Engineer: The surface this nanobody covers is a stretch of helices, loops and strands on a CBS-domain protein from Hahella, with acidic side chains set among hydrophobic ones.

The target is: MPIYLVDAGHRIITPLSVDPRIKSVEELKSISAIHPIGPQDHGTRENFPYSGSEQESAPEGDISRLNAHDVMSSPVLYGKQDWSLDEGLSFLHEHKIRHLPVRDDQEVVGFLVERELLQAKLEQPEATLADLCAPYLMVGDDADLRRVSLVLVERDLDGALVRNVQGEVIGVLTATDILKAIAHFEVEAWA

The starting binder is: QVKLQESGGGLVQPGESLTLSCAVSVRDFSRVILGWYRQAPGKQREMVASITPSERIRYLDSVKGRFTVSRDNTKNTVKLQMNSLKPEDTAIYYCNAYAPEFGRSRNYWGQGTQVTVSS

Modelled complex:
Amino acid sequence: MPIYLVDAGHRIITPLSVDPRIKSVEELKSISAIHPIGPQDHGTRENFPYSGSEQESAPEGDISRLNAHDVMSSPVLYGKQDWSLDEGLSFLHEHKIRHLPVRDDQEVVGFLVERELLQAKLEQPEATLADLCAPYLMVGDDADLRRVSLVLVERDLDGALVRNVQGEVIGVLTATDILKAIAHFEVEAWA
Amino acid sequence: QVKLQESGGGLVQPGESLTLSCAVSVRDFSRVILGWYRQAPGKQREMVASITPSERIRYLDSVKGRFTVSRDNTKNTVKLQMNSLKPEDTAIYYCNAYAPEFGRSRNYWGQGTQVTVSS
Repeated sequence: MPIYLVDAGHRIITPLSVDPRIKSVEELKSISAIHPIGPQDHGTRENFPYSGSEQESAPEGDISRLNAHDVMSSPVLYGKQDWSLDEGLSFLHEHKIRHLPVRDDQEVVGFLVERELLQAKLEQPEATLADLCAPYLMVGDDADLRRVSLVLVERDLDGALVRNVQGEVIGVLTATDILKAIAHFEVEAWA
Repeated sequence: QVKLQESGGGLVQPGESLTLSCAVSVRDFSRVILGWYRQAPGKQREMVASITPSERIRYLDSVKGRFTVSRDNTKNTVKLQMNSLKPEDTAIYYCNAYAPEFGRSRNYWGQGTQVTVSS
């Protein structure tokens, strides 16, 4: 399944290279405290027997079973490429979001974060959202969450757009979305 | 590798003109915001002119009407035409590129070129 950069509205496929440190992240996942929140073994769920079922340990780590569509934010809220910085910042504030996909009348042309808009407001106040757009990360809706997380860390990125098999953008996946998924599993496991 | 190289500085008389040029080697020149800054001895660096990819332009008030910034996306250059130069325009002039990258933008600077207007 592809994880790739999009530049100037054109899809490009960037090979995902395996960084030697990715193995250490895979080891970290194997020792993760993430508990599956499925129906097995949770006492706060109805129908919970004592965990005499086989393997009290969860099935494989729950993050390895999650994909992008399981944790993404939807629907996608878009800014327009010709918006001013203040229009973009007001939109982010109004909707309580910090990541802003940007489109023209027909297609997505960028993916911005609040920090970029704030920096530009201080340093390049005449810029439009179009002027700030740079290549951004796109992932398939079935992309393995662990692999997406590794790419985000390796590339020092905190978000991606999510597409379905038809090529439609269906969601935004942020580092915060991943943290919420982890917290949700841990809260339910302990509750 | 990002590189910015200024040229065109020199010594001129008051009222004369000078054209500064900056060759900009970046991955995607058409997307960077370009600018000229200057620093006189004992003063802070100040923006003189900036030009966005969509060619929105901003000038320092004291140079409006005398200086003109332009960009050439085919030659990857930004120029500053300086007319009616005054002694107070004496400074080191720096080329700047503000390059958007996802999650942040980066500033790149040239080494500077000296402009001296005799008093």

Analyst: All structures and binding outcomes here are computed, not measured. Numbering runs sequentially along each chain, with no antibody scheme. Each mutant alters the incumbent, the best binder so far, and is compared with it.

Engineer: If G103R/R104G is the only difference, does binding stay the same?

Analyst: No, predicted binding falls sharply. In the incumbent's CDR3, the G103 backbone hydrogen-bonds to target E116, and R104 forms a salt bridge with target D156. Moving the charge along by one residue may disturb both, but the mutant cannot be placed reliably.

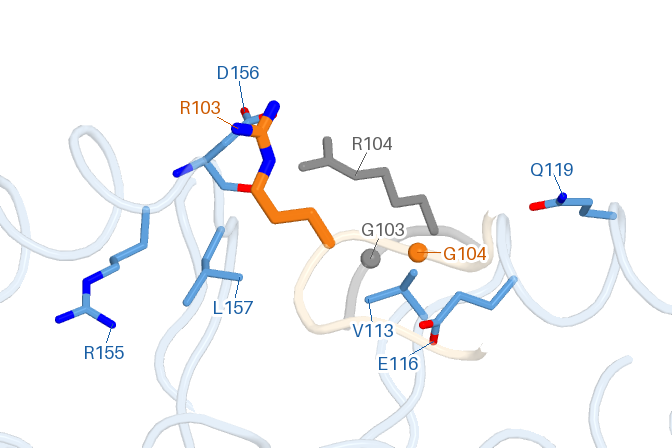
G103R/R104G on the earlier pose near target E116 and D156, with old side chains gray, new ones orange and target residues blue. Dashes in these pictures mark polar contacts in a single prediction; the text goes by what most predictions agree on, which may be fewer bonds.

Engineer: Is I33T/N96T beneficial, detrimental or neutral?

Analyst: Strongly detrimental, by prediction. Binder I33 in CDR1 rests against target Q124, which binder N96 just grazes. Threonine offers less nonpolar surface than isoleucine, but without a dependable pose neither mutation can be singled out.

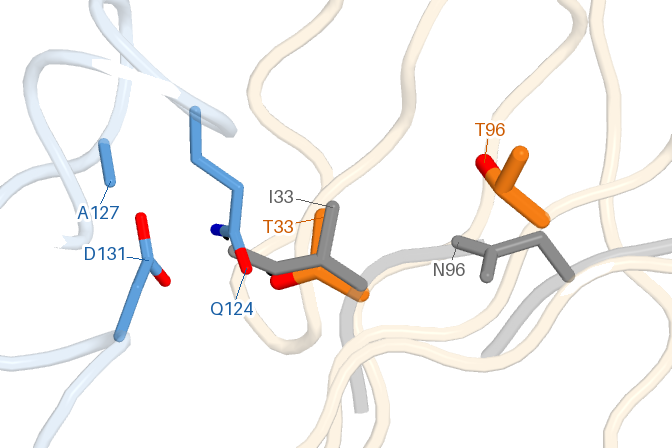
I33T/N96T beside target Q124, A127 and D131.

Engineer: Describe how F102L/S105K binds compared with the incumbent.

Analyst: More weakly, as modelled. In CDR3, F102 lies against target F111, V113, L157 and G159, whereas leucine meets target L5. Position 105 trades a backbone hydrogen bond to target Q119 for contact with L132. The binder shifts, its T52 reaching target A127 and its Y98 losing packing against Q119, E123 and Q124, which may explain the decline.

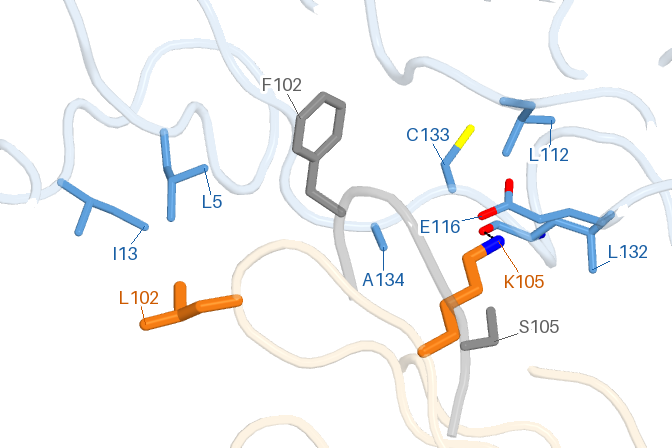
F102L/S105K near target L5 and L132, with the old binder laid onto the new pose.

Engineer: Is S54L/S105T a stronger binder?

Analyst: No, it is predicted to be much weaker. S54 in CDR2 brushes target D131, and the binder's S105 backbone bonds to target Q119. Leucine may be a poor neighbour for a carboxylate, but no trustworthy complex emerges to show it.

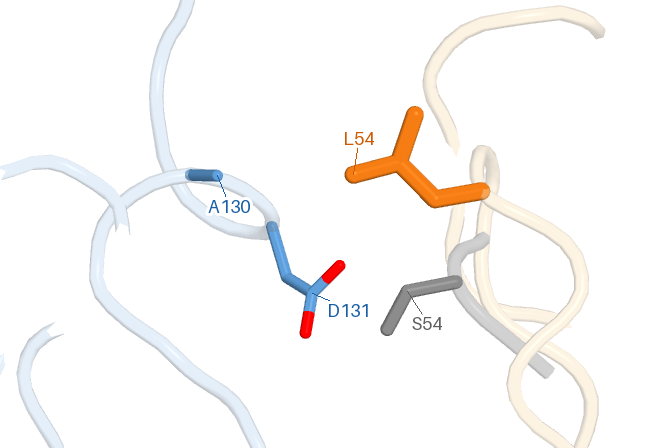
S54L beside target A130 and D131.

Engineer: How does I33T/E101R alter recognition?

Analyst: Predicted recognition worsens greatly. I33 is again replaced where it meets target Q124, while E101 in CDR3 has only glancing contact with target E116 and A134. The new contacts are uncertain. Both I33T mutants fare badly, which casts suspicion on that mutation without isolating it.

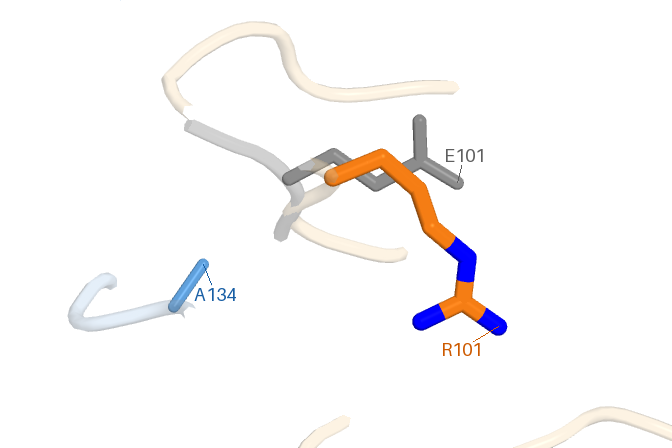
E101R beside target A134.

Engineer: Should I expect S54T/P100M to boost binding?

Analyst: Yes, a boost is predicted, and this becomes the incumbent. Where serine only brushes target D131, T54 packs against it and hydrogen-bonds through both backbone and side chain. In CDR3, the longer M100 keeps proline's contact with target L132 and adds E116. Binder S105 gains a side-chain bond to target Q119, though Y98 loses its packing there and F102 leaves target F111 and V113. Either mutation could supply the gain.

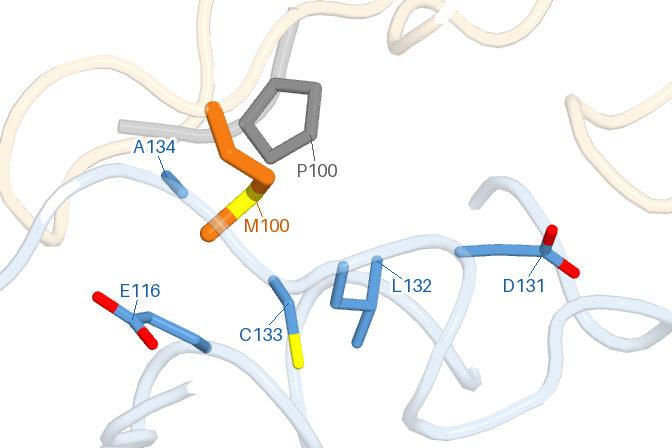
P100M near target E116 and L132.

Engineer: With G103R/S105P as the only difference, does binding hold steady?

Analyst: No, computed binding drops steeply. Position 103 exchanges a backbone hydrogen bond, now to target R115, for packing against L157. Proline still touches target Q119 but lacks serine's hydrogen bond. Those losses may outweigh a new bond from binder Y98 to target E123, and adjacent arginines at 103 and 104 may also be awkward.

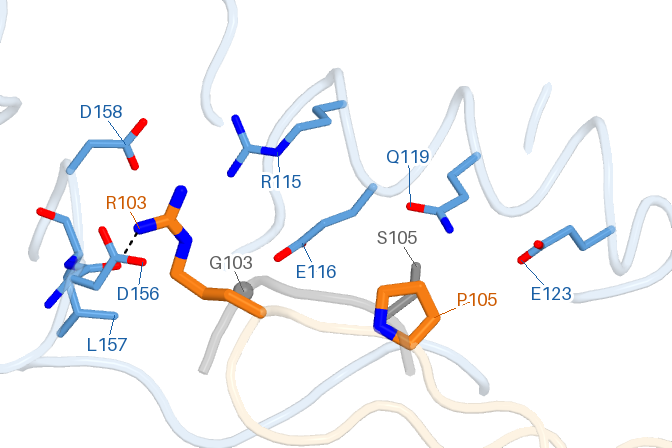
G103R/S105P near target R115, Q119 and L157.

Engineer: Choose a label for E55L/F102L: beneficial, detrimental or neutral.

Analyst: Beneficial in the prediction, so both are carried forward. Position 55 in CDR2 makes no lasting contact either way. In the incumbent, F102 rests only on target L5, while L102 reaches L5, Y136 and L157. The smaller, branched side chain seems to suit this hydrophobic patch, although E55L may contribute indirectly. The earlier F102L mutant has a different partner mutation and background.

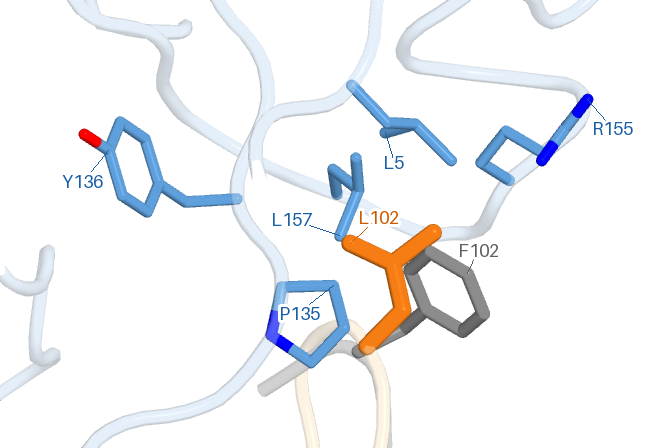
F102L among target L5, Y136 and L157.

Engineer: How does L102W/S105M compare with the incumbent?

Analyst: It is expected to bind far more weakly. Tryptophan keeps target L5 but loses Y136 and L157, suggesting it is too bulky. M105 lies against target E116 and Q119 without serine's hydrogen bond. Binder M100 also slips from target L132 to A134, and binder R104 approaches target R115, a like charge.

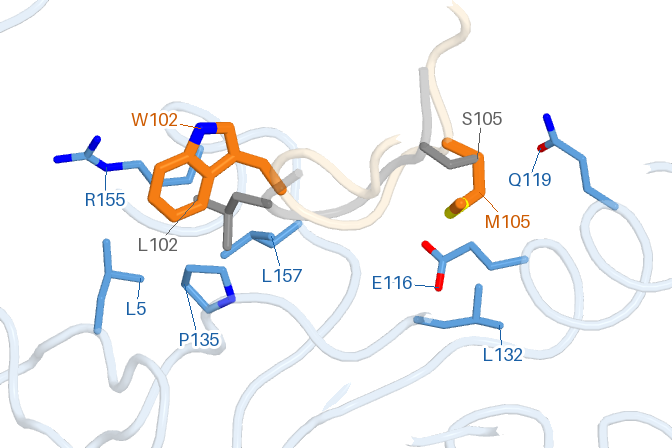
L102W/S105M near target L5, E116, Q119 and L157.

Engineer: Does I33V/M100F/R104K/N107S make a stronger binder?

Analyst: No, a far weaker one is predicted. All these positions touch the target: I33 at Q124, M100 at E116 and L132, R104 at E116 and D156, and N107 through a hydrogen bond to E123. Each replacement changes reach or shape, but with no credible pose the cause stays open.

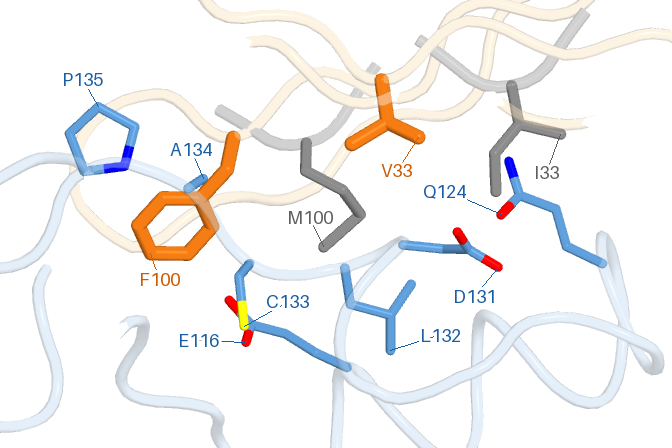
M100F and I33V near target E116, Q124 and L132.

Engineer: What does R31E/T52R/Y98F/L102F do to recognition?

Analyst: Modelled recognition becomes much worse. R31 in CDR1 forms a salt bridge with target D7, so glutamate there probably brings repulsion. The other mutations replace T52, which hydrogen-bonds to target D131, Y98, which lies on target E123 and Q124, and the leucine in the hydrophobic patch. Where the replacements sit is unresolved.

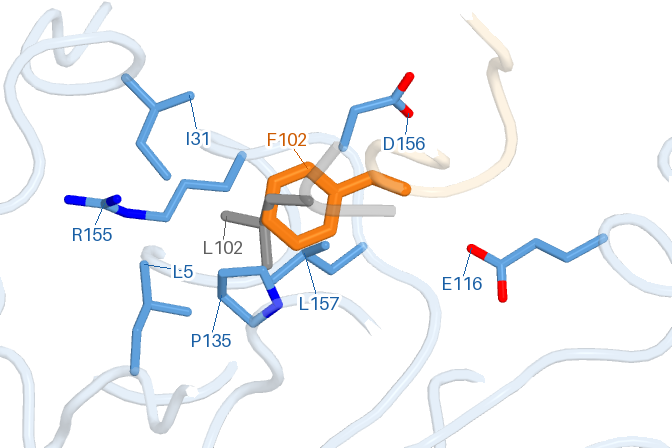
L102F near target L5, P135 and L157.

Engineer: Should I expect a boost from Y98F/G103I?

Analyst: No, expect a large decline. F98 retains tyrosine's packing against target E123 and Q124. Isoleucine meets target V113 and L157, where glycine only skims the surface, and binder S105 gains hydrogen bonds to target E116. These contacts do not explain the loss.

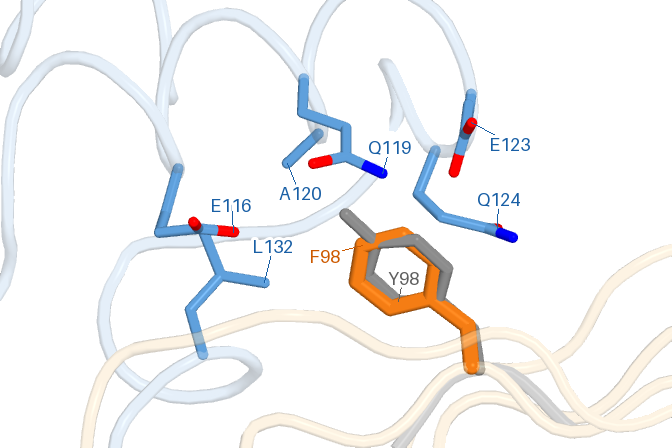
Y98F near target A120, E123 and Q124.

Engineer: If only E101Y/G103R/R104G/S105P differs, does binding remain the same?

Analyst: No, predicted binding increases, making this the incumbent. Y101, like the glutamate, hardly engages target E116 and A134. R103 packs against target R155 and D156 and hydrogen-bonds to the R155 backbone. G104 gives up the salt bridge to target D156 and a backbone bond to E116, while P105 rests on target Q119 instead of bonding to it. Binder Y98 takes over from N107 in bonding to target E123.

G103R fares badly with just R104G or just S105P. Flexible glycine and rigid proline may together shape the loop to position the arginine, though Y101 and the mutations already adopted could also matter.

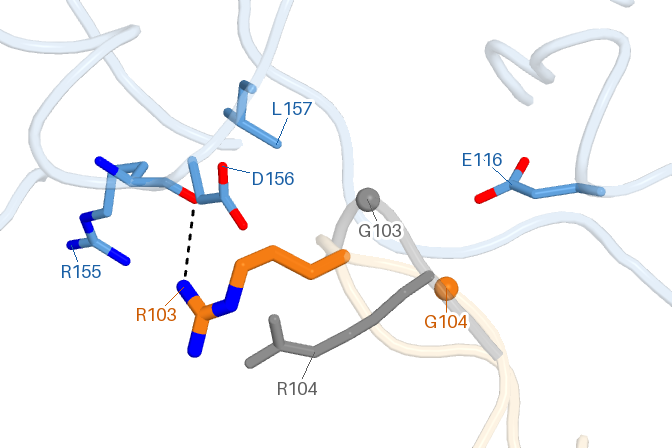
G103R/R104G near target E116, R155 and D156.

Engineer: Which label fits T54I/Y101R: beneficial, detrimental or neutral?

Analyst: Heavily detrimental, as computed. Isoleucine is branched like threonine but has no hydroxyl, and position 54 loses its hydrogen bonds and packing with target D131, a plausible cause. R101 only grazes target A134. Nearby contacts rearrange, with binder P53 leaving D131 and I33 moving there from Q124. New bonds from binder R56 to D131 and N96 to Q124 apparently fail to compensate.

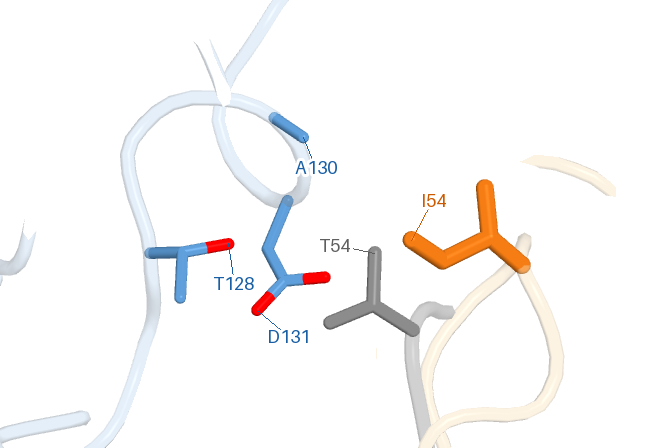
T54I beside target T128, A130 and D131.

Engineer: Describe the binding of R27H/R58L/N96L/L102E against the incumbent's.

Analyst: It is predicted to be much weaker. Binder R27 has no stable contact and N96 little, but R58 lies against target P125 and E126. L102E would put a charge among target L5, Y136 and L157, which is probably costly, although the mutant has no reliable placement.

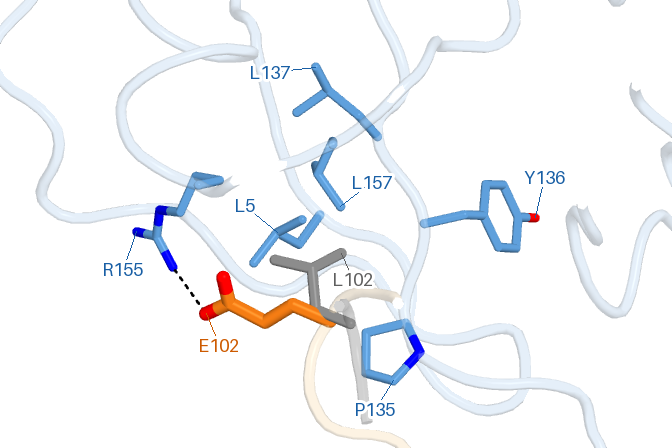
L102E among target L5, Y136 and L157.

Engineer: Is Y101F/L102V/G104K/N107V stronger than the incumbent?

Analyst: No, far weaker by prediction. Of these binder residues, only L102 makes firm contact. Valine may be too short for its patch, and lysine may restrict a turn that glycine allows, but there is no convincing pose to check either idea.

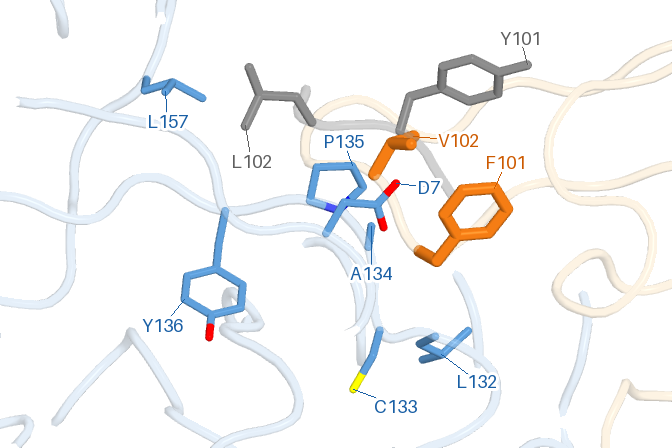
L102V and Y101F on the earlier pose near target A134, Y136 and L157.

Engineer: Which design comes out best overall?

Analyst: The one carrying S54T/E55L/P100M/E101Y/F102L/G103R/R104G/S105P. It is predicted to bind far better than the start, with a confidently modelled interface.

Its sequence is: QVKLQESGGGLVQPGESLTLSCAVSVRDFSRVILGWYRQAPGKQREMVASITPTLRIRYLDSVKGRFTVSRDNTKNTVKLQMNSLKPEDTAIYYCNAYAMYLRGPRNYWGQGTQVTVSS

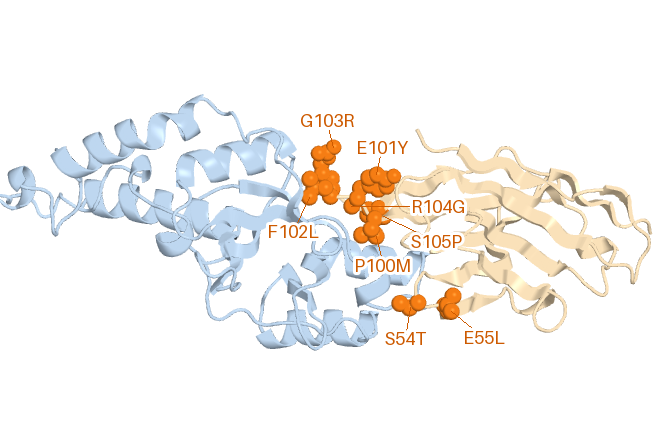
The final complex, with the target pale blue, the binder pale orange and side chains that differ from the start as orange spheres.

Engineer: What does this target want from a binder?

Analyst: In CDR1, the predictions favor a positive R31 facing target D7 and a nonpolar I33 against Q124. In CDR2, they favor small hydroxyl-bearing side chains, T52 and T54, flanking P53 around target D131, with R56 and R58 lying along the target's P125 to T128 loop.

In CDR3, they favor Y98 on target E123 and Q124, a flexible M100 spanning E116 and L132, and a medium-sized aliphatic L102 against L5, Y136 and L157. Binder R103 suits target R155 and D156 when accompanied by Y101, G104 and P105.

They disfavor mutants with an acid at binder position 31, threonine or valine at 33, leucine or isoleucine at 54, or tryptophan, valine or glutamate at 102, along with G103R lacking that full set of neighbours. Every mutation comes with others, so these preferences are best applied as combinations.